Interviewer: What surface does this minibinder cover on its target, a Smr/MutS family protein from Chitinophagaceae?

The target sequence is: MAKIKVDLHDIYNNSKAIDNALMQAFEEAIEKKISEVEIIPGKGSGQLKKKVQRFLHLPHIKPLYHRIENDSKNFGRLFVYFKF

The 76-residue starting binder is: DKEKLLKKLLKLVKLAIKYRKKSKKEKKKFFKKLKSFKKEVNQEAEKNPSISDSFVDFIQAVIFIIIVFVFQDPNQ

Predicted starting complex, target first:
């Protein structure tokens, strides 16, 4: 199954880079009709996870997906499922 | 320089209306054009201190909306 991974652990302190990485992943998913994006915020990531949640609730982002799953066993991972 | 970027953005918005009904191959070419413009905007912002981060964020958001508009409804 095709999916896109976005690993944010190397850029966790760069708000602009995080925004760009998330936007690029969503743009690619839309263009290629890839229904699943995995977001990996990394270690010590409560603030980063909160920032990712803010991104997901933006008015131009929220309508694109129908489900978000949190992987509590692998702390910090988020799975976004698009409406394709 | 801001005005030039905004004029190019407006042209892309107008093209998006036409490309929504075009073939997958033509839409892929348009996607590459949109990505190229994103690079141009970032390069201009690095060269020109009068181009603010908020201006770049605005253009990037509009480009994202264009992509959603063109690609979320598959060409039939």
């Amino acid at each position: 199954m095709a999916k896109i991974k976005v690993d944010l652990h190397d850029i966790y302190n760069n708000s602009k880079a995080i925004d760009n990485a998330l936007m690029q992943a969503f743009e690619e998913a839309i263009e290629k009709k890839i229904s699943e994006v995995e977001i990996i915020p990394g270690k010590g990531s409560g603030q980063l996870k909160k920032k990712v949640q803010r991104f997901l609730h933006l008015p131009h982002i929220k309508p694109l997906y129908h489900r978000i799953e949190n992987d509590s066993k692998n702390f910090g991972r988020l799975f976004v499922y698009f409406k394709f | 320089d801001k005005e030039k970027l905004l004029k190019k953005l407006l042209k892309l918005v107008k093209l998006a209306i036409k490309y929504r009904k075009k073939s997958k191959k033509e839409k892929k070419k348009f996607f590459k054009k949109l990505k190229s413009f994103k690079k141009e905007v970032n390069q201009e912002a690095e060269k020109n201190p009068s181009i603010s981060d908020s201006f770049v964020d605005f253009i990037q958001a509009v480009i994202f909306i264009i992509i959603v508009f063109v690609f979320q409804d598959p060409n039939q």

Designer: A mostly helical patch, where the target's hydrophobic M23, F26, I30, I61 and L64 lie beside charged K16, E27 and E31. Binder helices 2 and 3 cover it. Every structure and outcome here is computed, not measured.

Interviewer: What does F64->M do in binder helix 3?

Designer: Predicted affinity hardly changes, so F64 stays. Flexible, hydrophobic methionine keeps the ring's target contacts except H60, which binder A61 picks up.

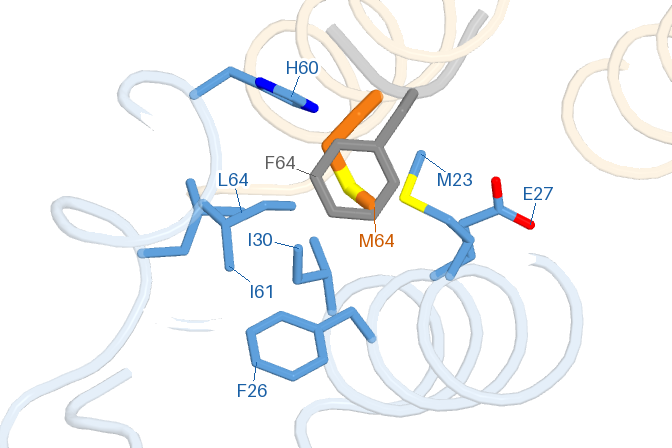
F64->M near target M23, F26 and H60, with the old side chain gray, the new orange and target residues blue. In every panel, a dashed line is a polar contact in that particular model; the discussion ignores those that don't recur across predictions.

Interviewer: And D57->Q in the same helix?

Designer: It is expected to enhance affinity and is carried forward. The salt bridge to target K16 disappears and glutamine finds no lasting partner, so the contacts don't explain the gain.

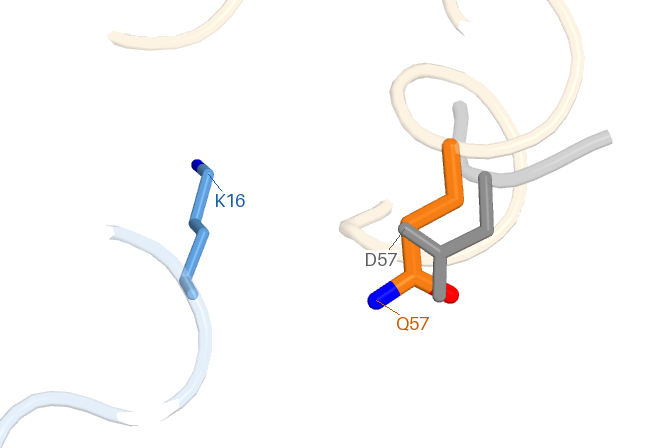
D57->Q beside target K16.

Interviewer: What about N42->L in helix 2, with A61->V and F64->L in helix 3?

Designer: Together they should enhance predicted affinity, giving the best design so far. Binder L42 reaches target N20 and V61 meets target H60, while binder L64 retains only the target's M23 and L64. Binder Q60 gains a hydrogen bond to N20, and I67 replaces F71 against target I30. More widely spread packing may help, but no single substitution can take credit.

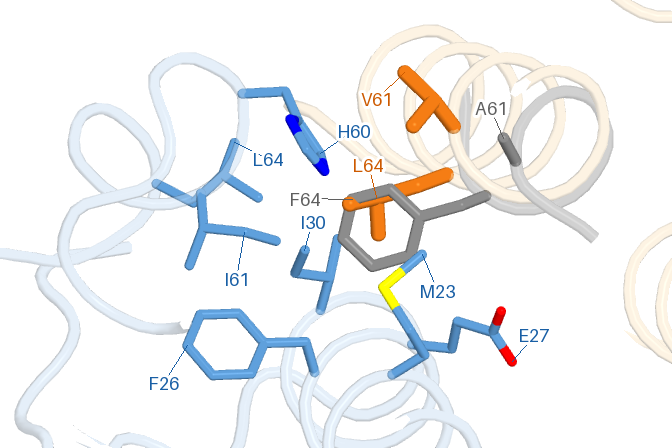
F64->L and A61->V near target M23, H60 and L64.

Interviewer: K28->R in helix 2, with Q76->K at the tail?

Designer: Expected affinity is about level, and neither is kept. Both side chains at 28 only graze target E31, and the tail gives up a faint touch on target F84.

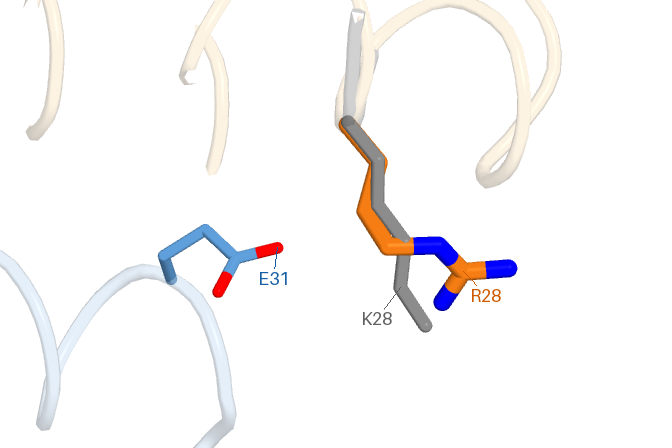
K28->R beside target E31.

Interviewer: How does I63->L fare in helix 3?

Designer: It looks neutral in the predictions, so I63 remains. Isoleucine merely brushes target E27 and leucine makes no stable contact, suggesting little is at stake.

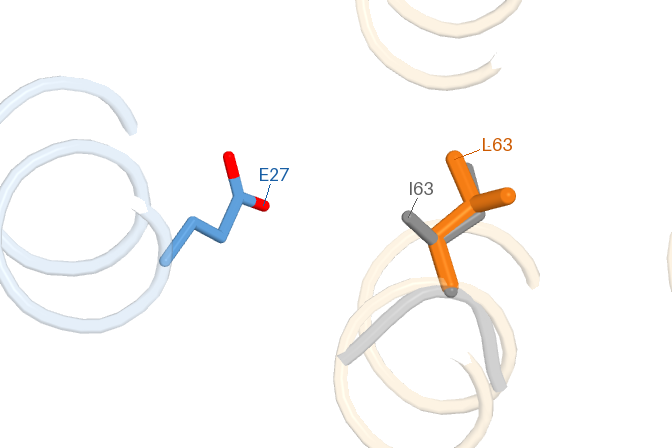
I63->L near target E27.

Interviewer: And F31->Y in helix 2?

Designer: No real change in affinity is expected, and F31 stays. Both rings rest against target E27 and E31. Tyrosine adds a hydrogen bond to the target's E28 backbone, perhaps only repaying the cost of shedding water.

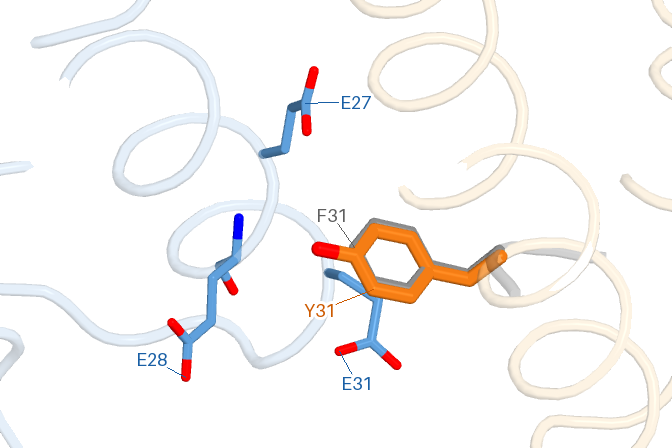
F31->Y with target E27, E28 and E31.

Interviewer: What happens with I67->V in helix 3?

Designer: Modelled affinity holds steady, leaving I67 in place. The smaller valine still covers target E27 and I30. Elsewhere, binder D53 meets target K16, while binder L64 leaves target M23.

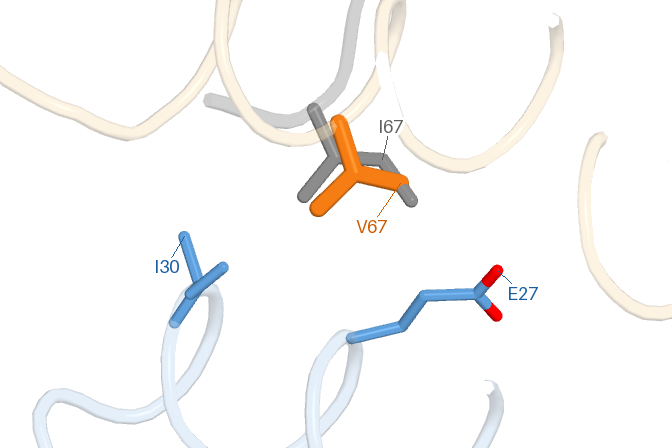
I67->V against target E27 and I30.

Interviewer: And F71->L, further along that helix?

Designer: This variant is expected to reduce affinity sharply and is dropped. Leucine touches target I30 and E31, but the backbone hydrogen bond to target K33 goes. Other contacts rearrange: binder K35 pairs with E31, and F31 leaves target E27. The ring may help position the helix end for that hydrogen bond.

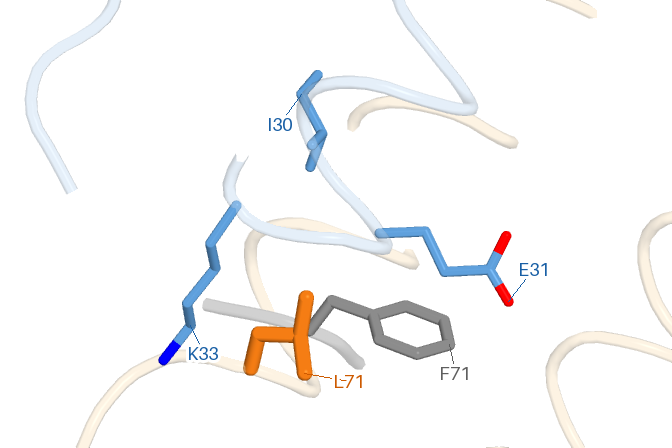
F71->L with target I30, E31 and K33.

Interviewer: What about K38->L in helix 2?

Designer: A large loss of affinity is predicted, so K38 stays. Leucine cannot form lysine's salt bridge with target E27, and the binder can no longer be placed reliably. That charge pair probably anchors it.

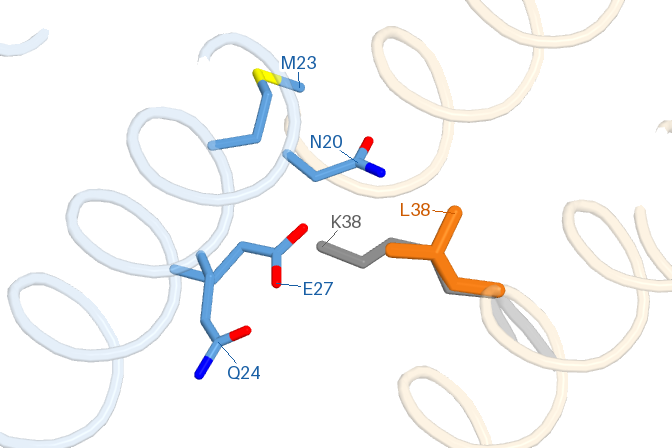
K38->L laid onto the earlier design's pose, near target Q24 and E27.

Interviewer: And Q60->I in helix 3?

Designer: It is expected to reduce affinity and is set aside. A hydrogen bond to target N20 gives way to hydrophobic contact with target M23, suggesting that this position benefits from a polar tip.

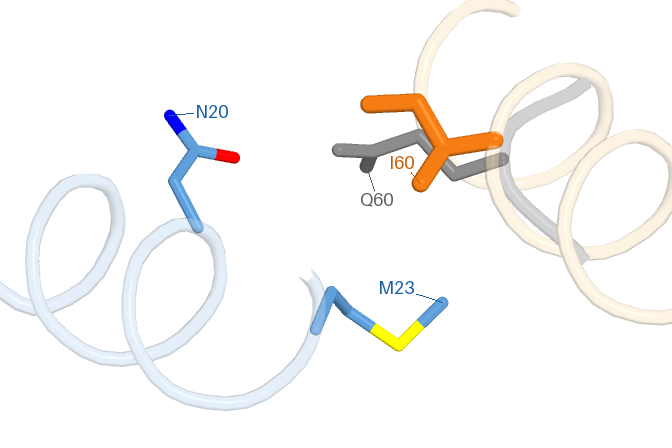
Q60->I beside target N20 and M23.

Interviewer: How does K38->R compare?

Designer: Predicted affinity falls steeply, and lysine is retained. Arginine keeps the bridge to target E27, adds hydrogen bonds to N20 and touches Q24, so the contacts don't account for the loss. Charge alone seems insufficient here.

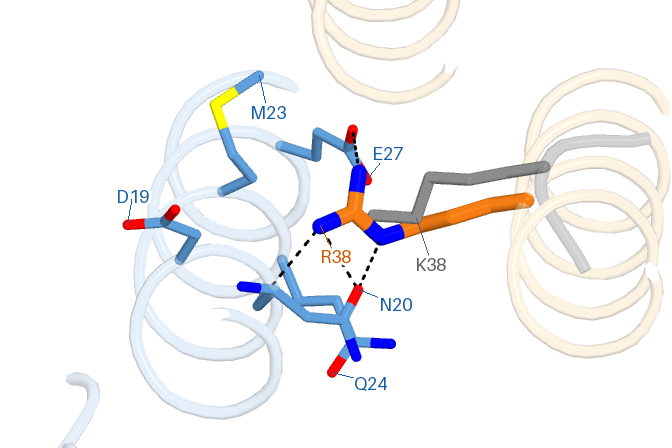
K38->R with target N20, Q24 and E27.

Interviewer: What about F31->P, L42->P and V61->I together?

Designer: They are expected to reduce affinity greatly, and none is kept. Binder P31 holds target E31 but loses E27, P42 loses target N20, and binder I61 still meets target H60. Prolines lack a backbone hydrogen-bond donor and may distort helix 2, though the effects aren't separated.

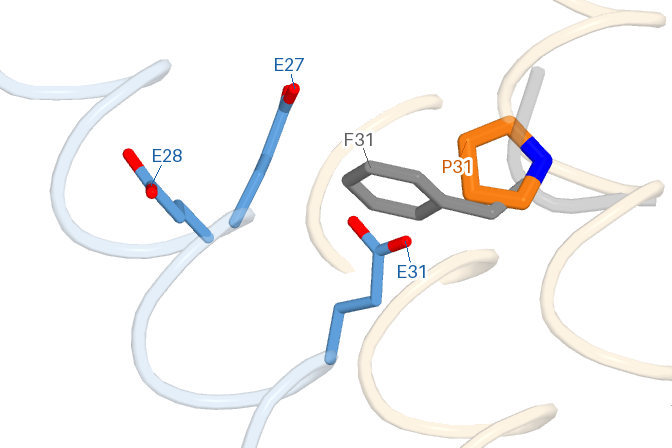
F31->P near target E27, E28 and E31.

Interviewer: And I67->R?

Designer: Computed affinity drops heavily, so I67 remains. Isoleucine lies against target E27 and I30, whereas this variant has no dependable binding arrangement. Since valine is tolerated, the spot probably needs a compact hydrophobic group despite the nearby acid.

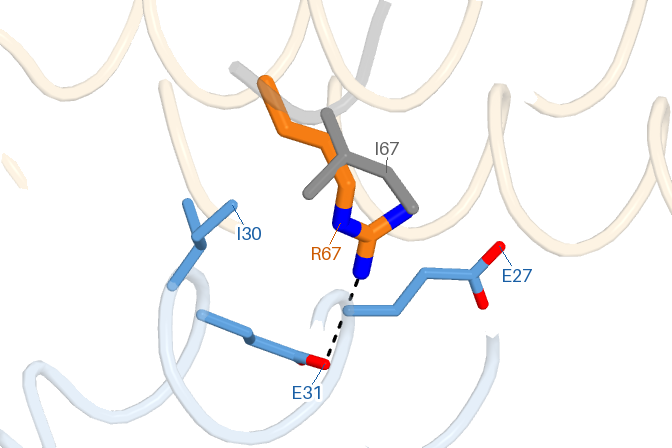
I67->R with target E27, I30 and E31.

Interviewer: What does Q72->M do, in the loop after helix 3?

Designer: It is expected to enhance affinity, making this the best design so far. Glutamine only skims target K33, while methionine settles against target I30 and F84, and binder F71 regains I30. A nonpolar side chain plausibly extends the hydrophobic interface.

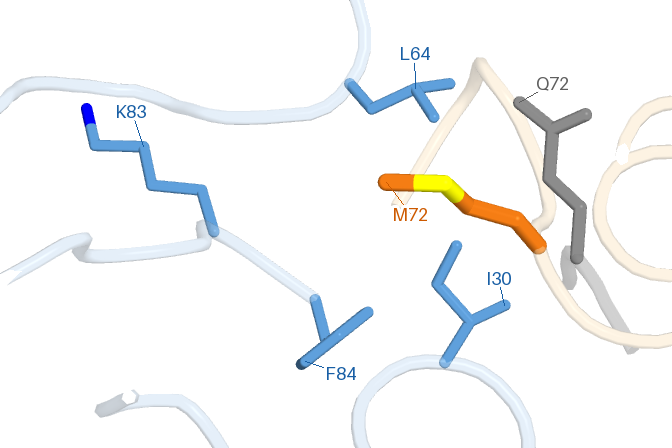
Q72->M near target I30 and F84.

Interviewer: And Q60->K with V62->T, both in helix 3?

Designer: Enhanced affinity is predicted, and both carry forward. Lysine preserves the hydrogen bond to target N20, adds a salt bridge to D19 and lies along M23. Binder position 62 has no persistent target contact either way. Lysine is the likelier contributor, but no variant isolates it.

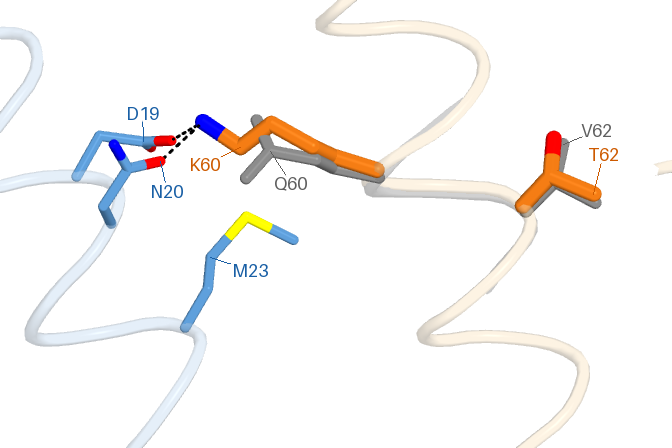
Q60->K and V62->T with target D19, N20 and M23.

Interviewer: How about Q43->E in helix 2?

Designer: Expected affinity is essentially unchanged, so Q43 stays. Neither side chain engages the target steadily, though binder Q76 now touches target F84.

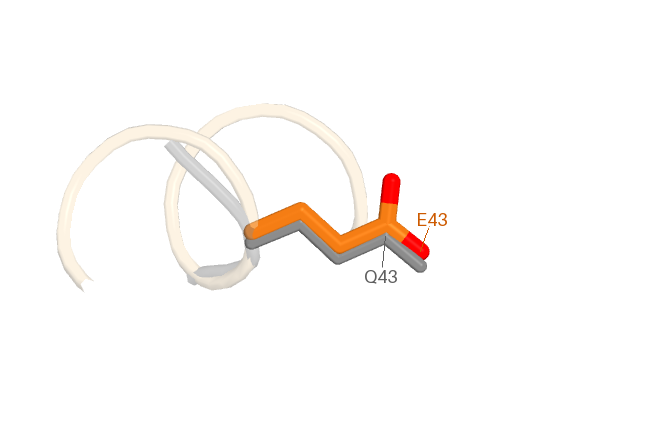
Q43->E, with no target residue close enough to draw.

Interviewer: And K35->R in helix 2, with K60->R and M72->F?

Designer: The combination is expected to reduce affinity substantially and is discarded. Binder R35 loses a marginal touch on target Q24, R60 bridges to target E27 instead of D19, and F72 keeps target F84 but loses I30. The binder shifts and gains some contacts, but its F31 and I67 leave E27, and V68 leaves target L64. That displacement may be the cost, with no one substitution clearly responsible.

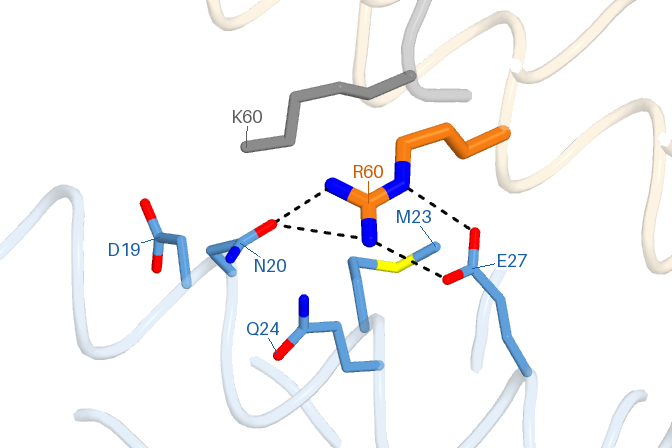
K60->R near target D19, N20, M23 and E27.

Interviewer: What about V61->Q?

Designer: Much weaker binding is predicted, so V61 stays. Glutamine still touches target H60, but binder K60 loses target M23. A longer, polar group may fit poorly where valine sits.

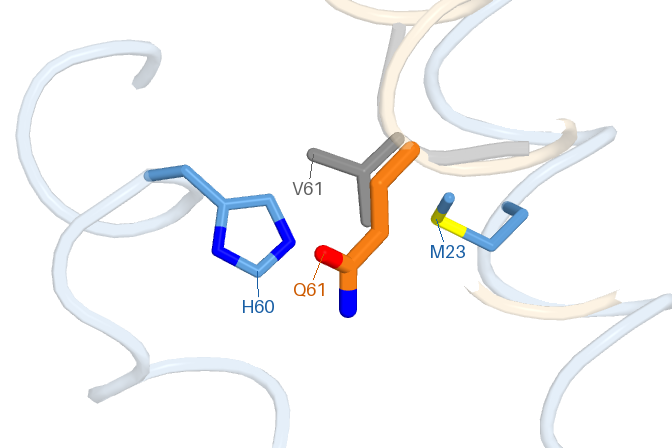
V61->Q beside target M23 and H60.

Interviewer: Which design is best overall?

Designer: The one carrying N42->L, D57->Q, Q60->K, A61->V, V62->T, F64->L and Q72->M. Its expected affinity is far above the starting binder's, and its interface is confidently modelled.

Its sequence is: DKEKLLKKLLKLVKLAIKYRKKSKKEKKKFFKKLKSFKKEVLQEAEKNPSISDSFVQFIKVTILIIIVFVFMDPNQ

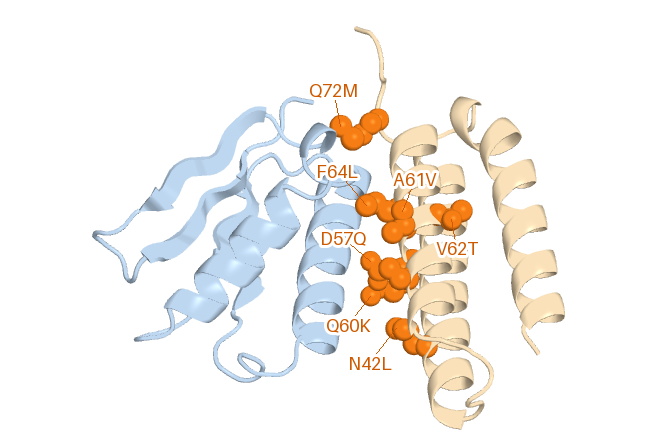
The final complex, with the target pale blue, the binder pale orange and side chains that differ from the start as orange spheres.

Interviewer: So what does this target want from a binder?

Designer: The predictions favor a hydrophobic stripe along helix 3: binder V61 on target H60, binder L64 on target M23 and L64, V68 also on target L64, and I67 on target E27 and I30. Binder position 64 accepts several nonpolar side chains, and 67 tolerates valine. Methionine at 72 extends the stripe to target F84. They also favor aromatic rings at binder 31 and 71 against target E31, with the backbone hydrogen bond from 71 to target K33 intact.

Around that stripe, they favor binder lysines at 38 for target E27 and at 60 for target D19 and N20, while binder D53 pairs with target K16. They disfavor leucine or arginine at binder 38, isoleucine at 60, glutamine at 61, arginine at 67, leucine at 71 and, probably, prolines within helix 2.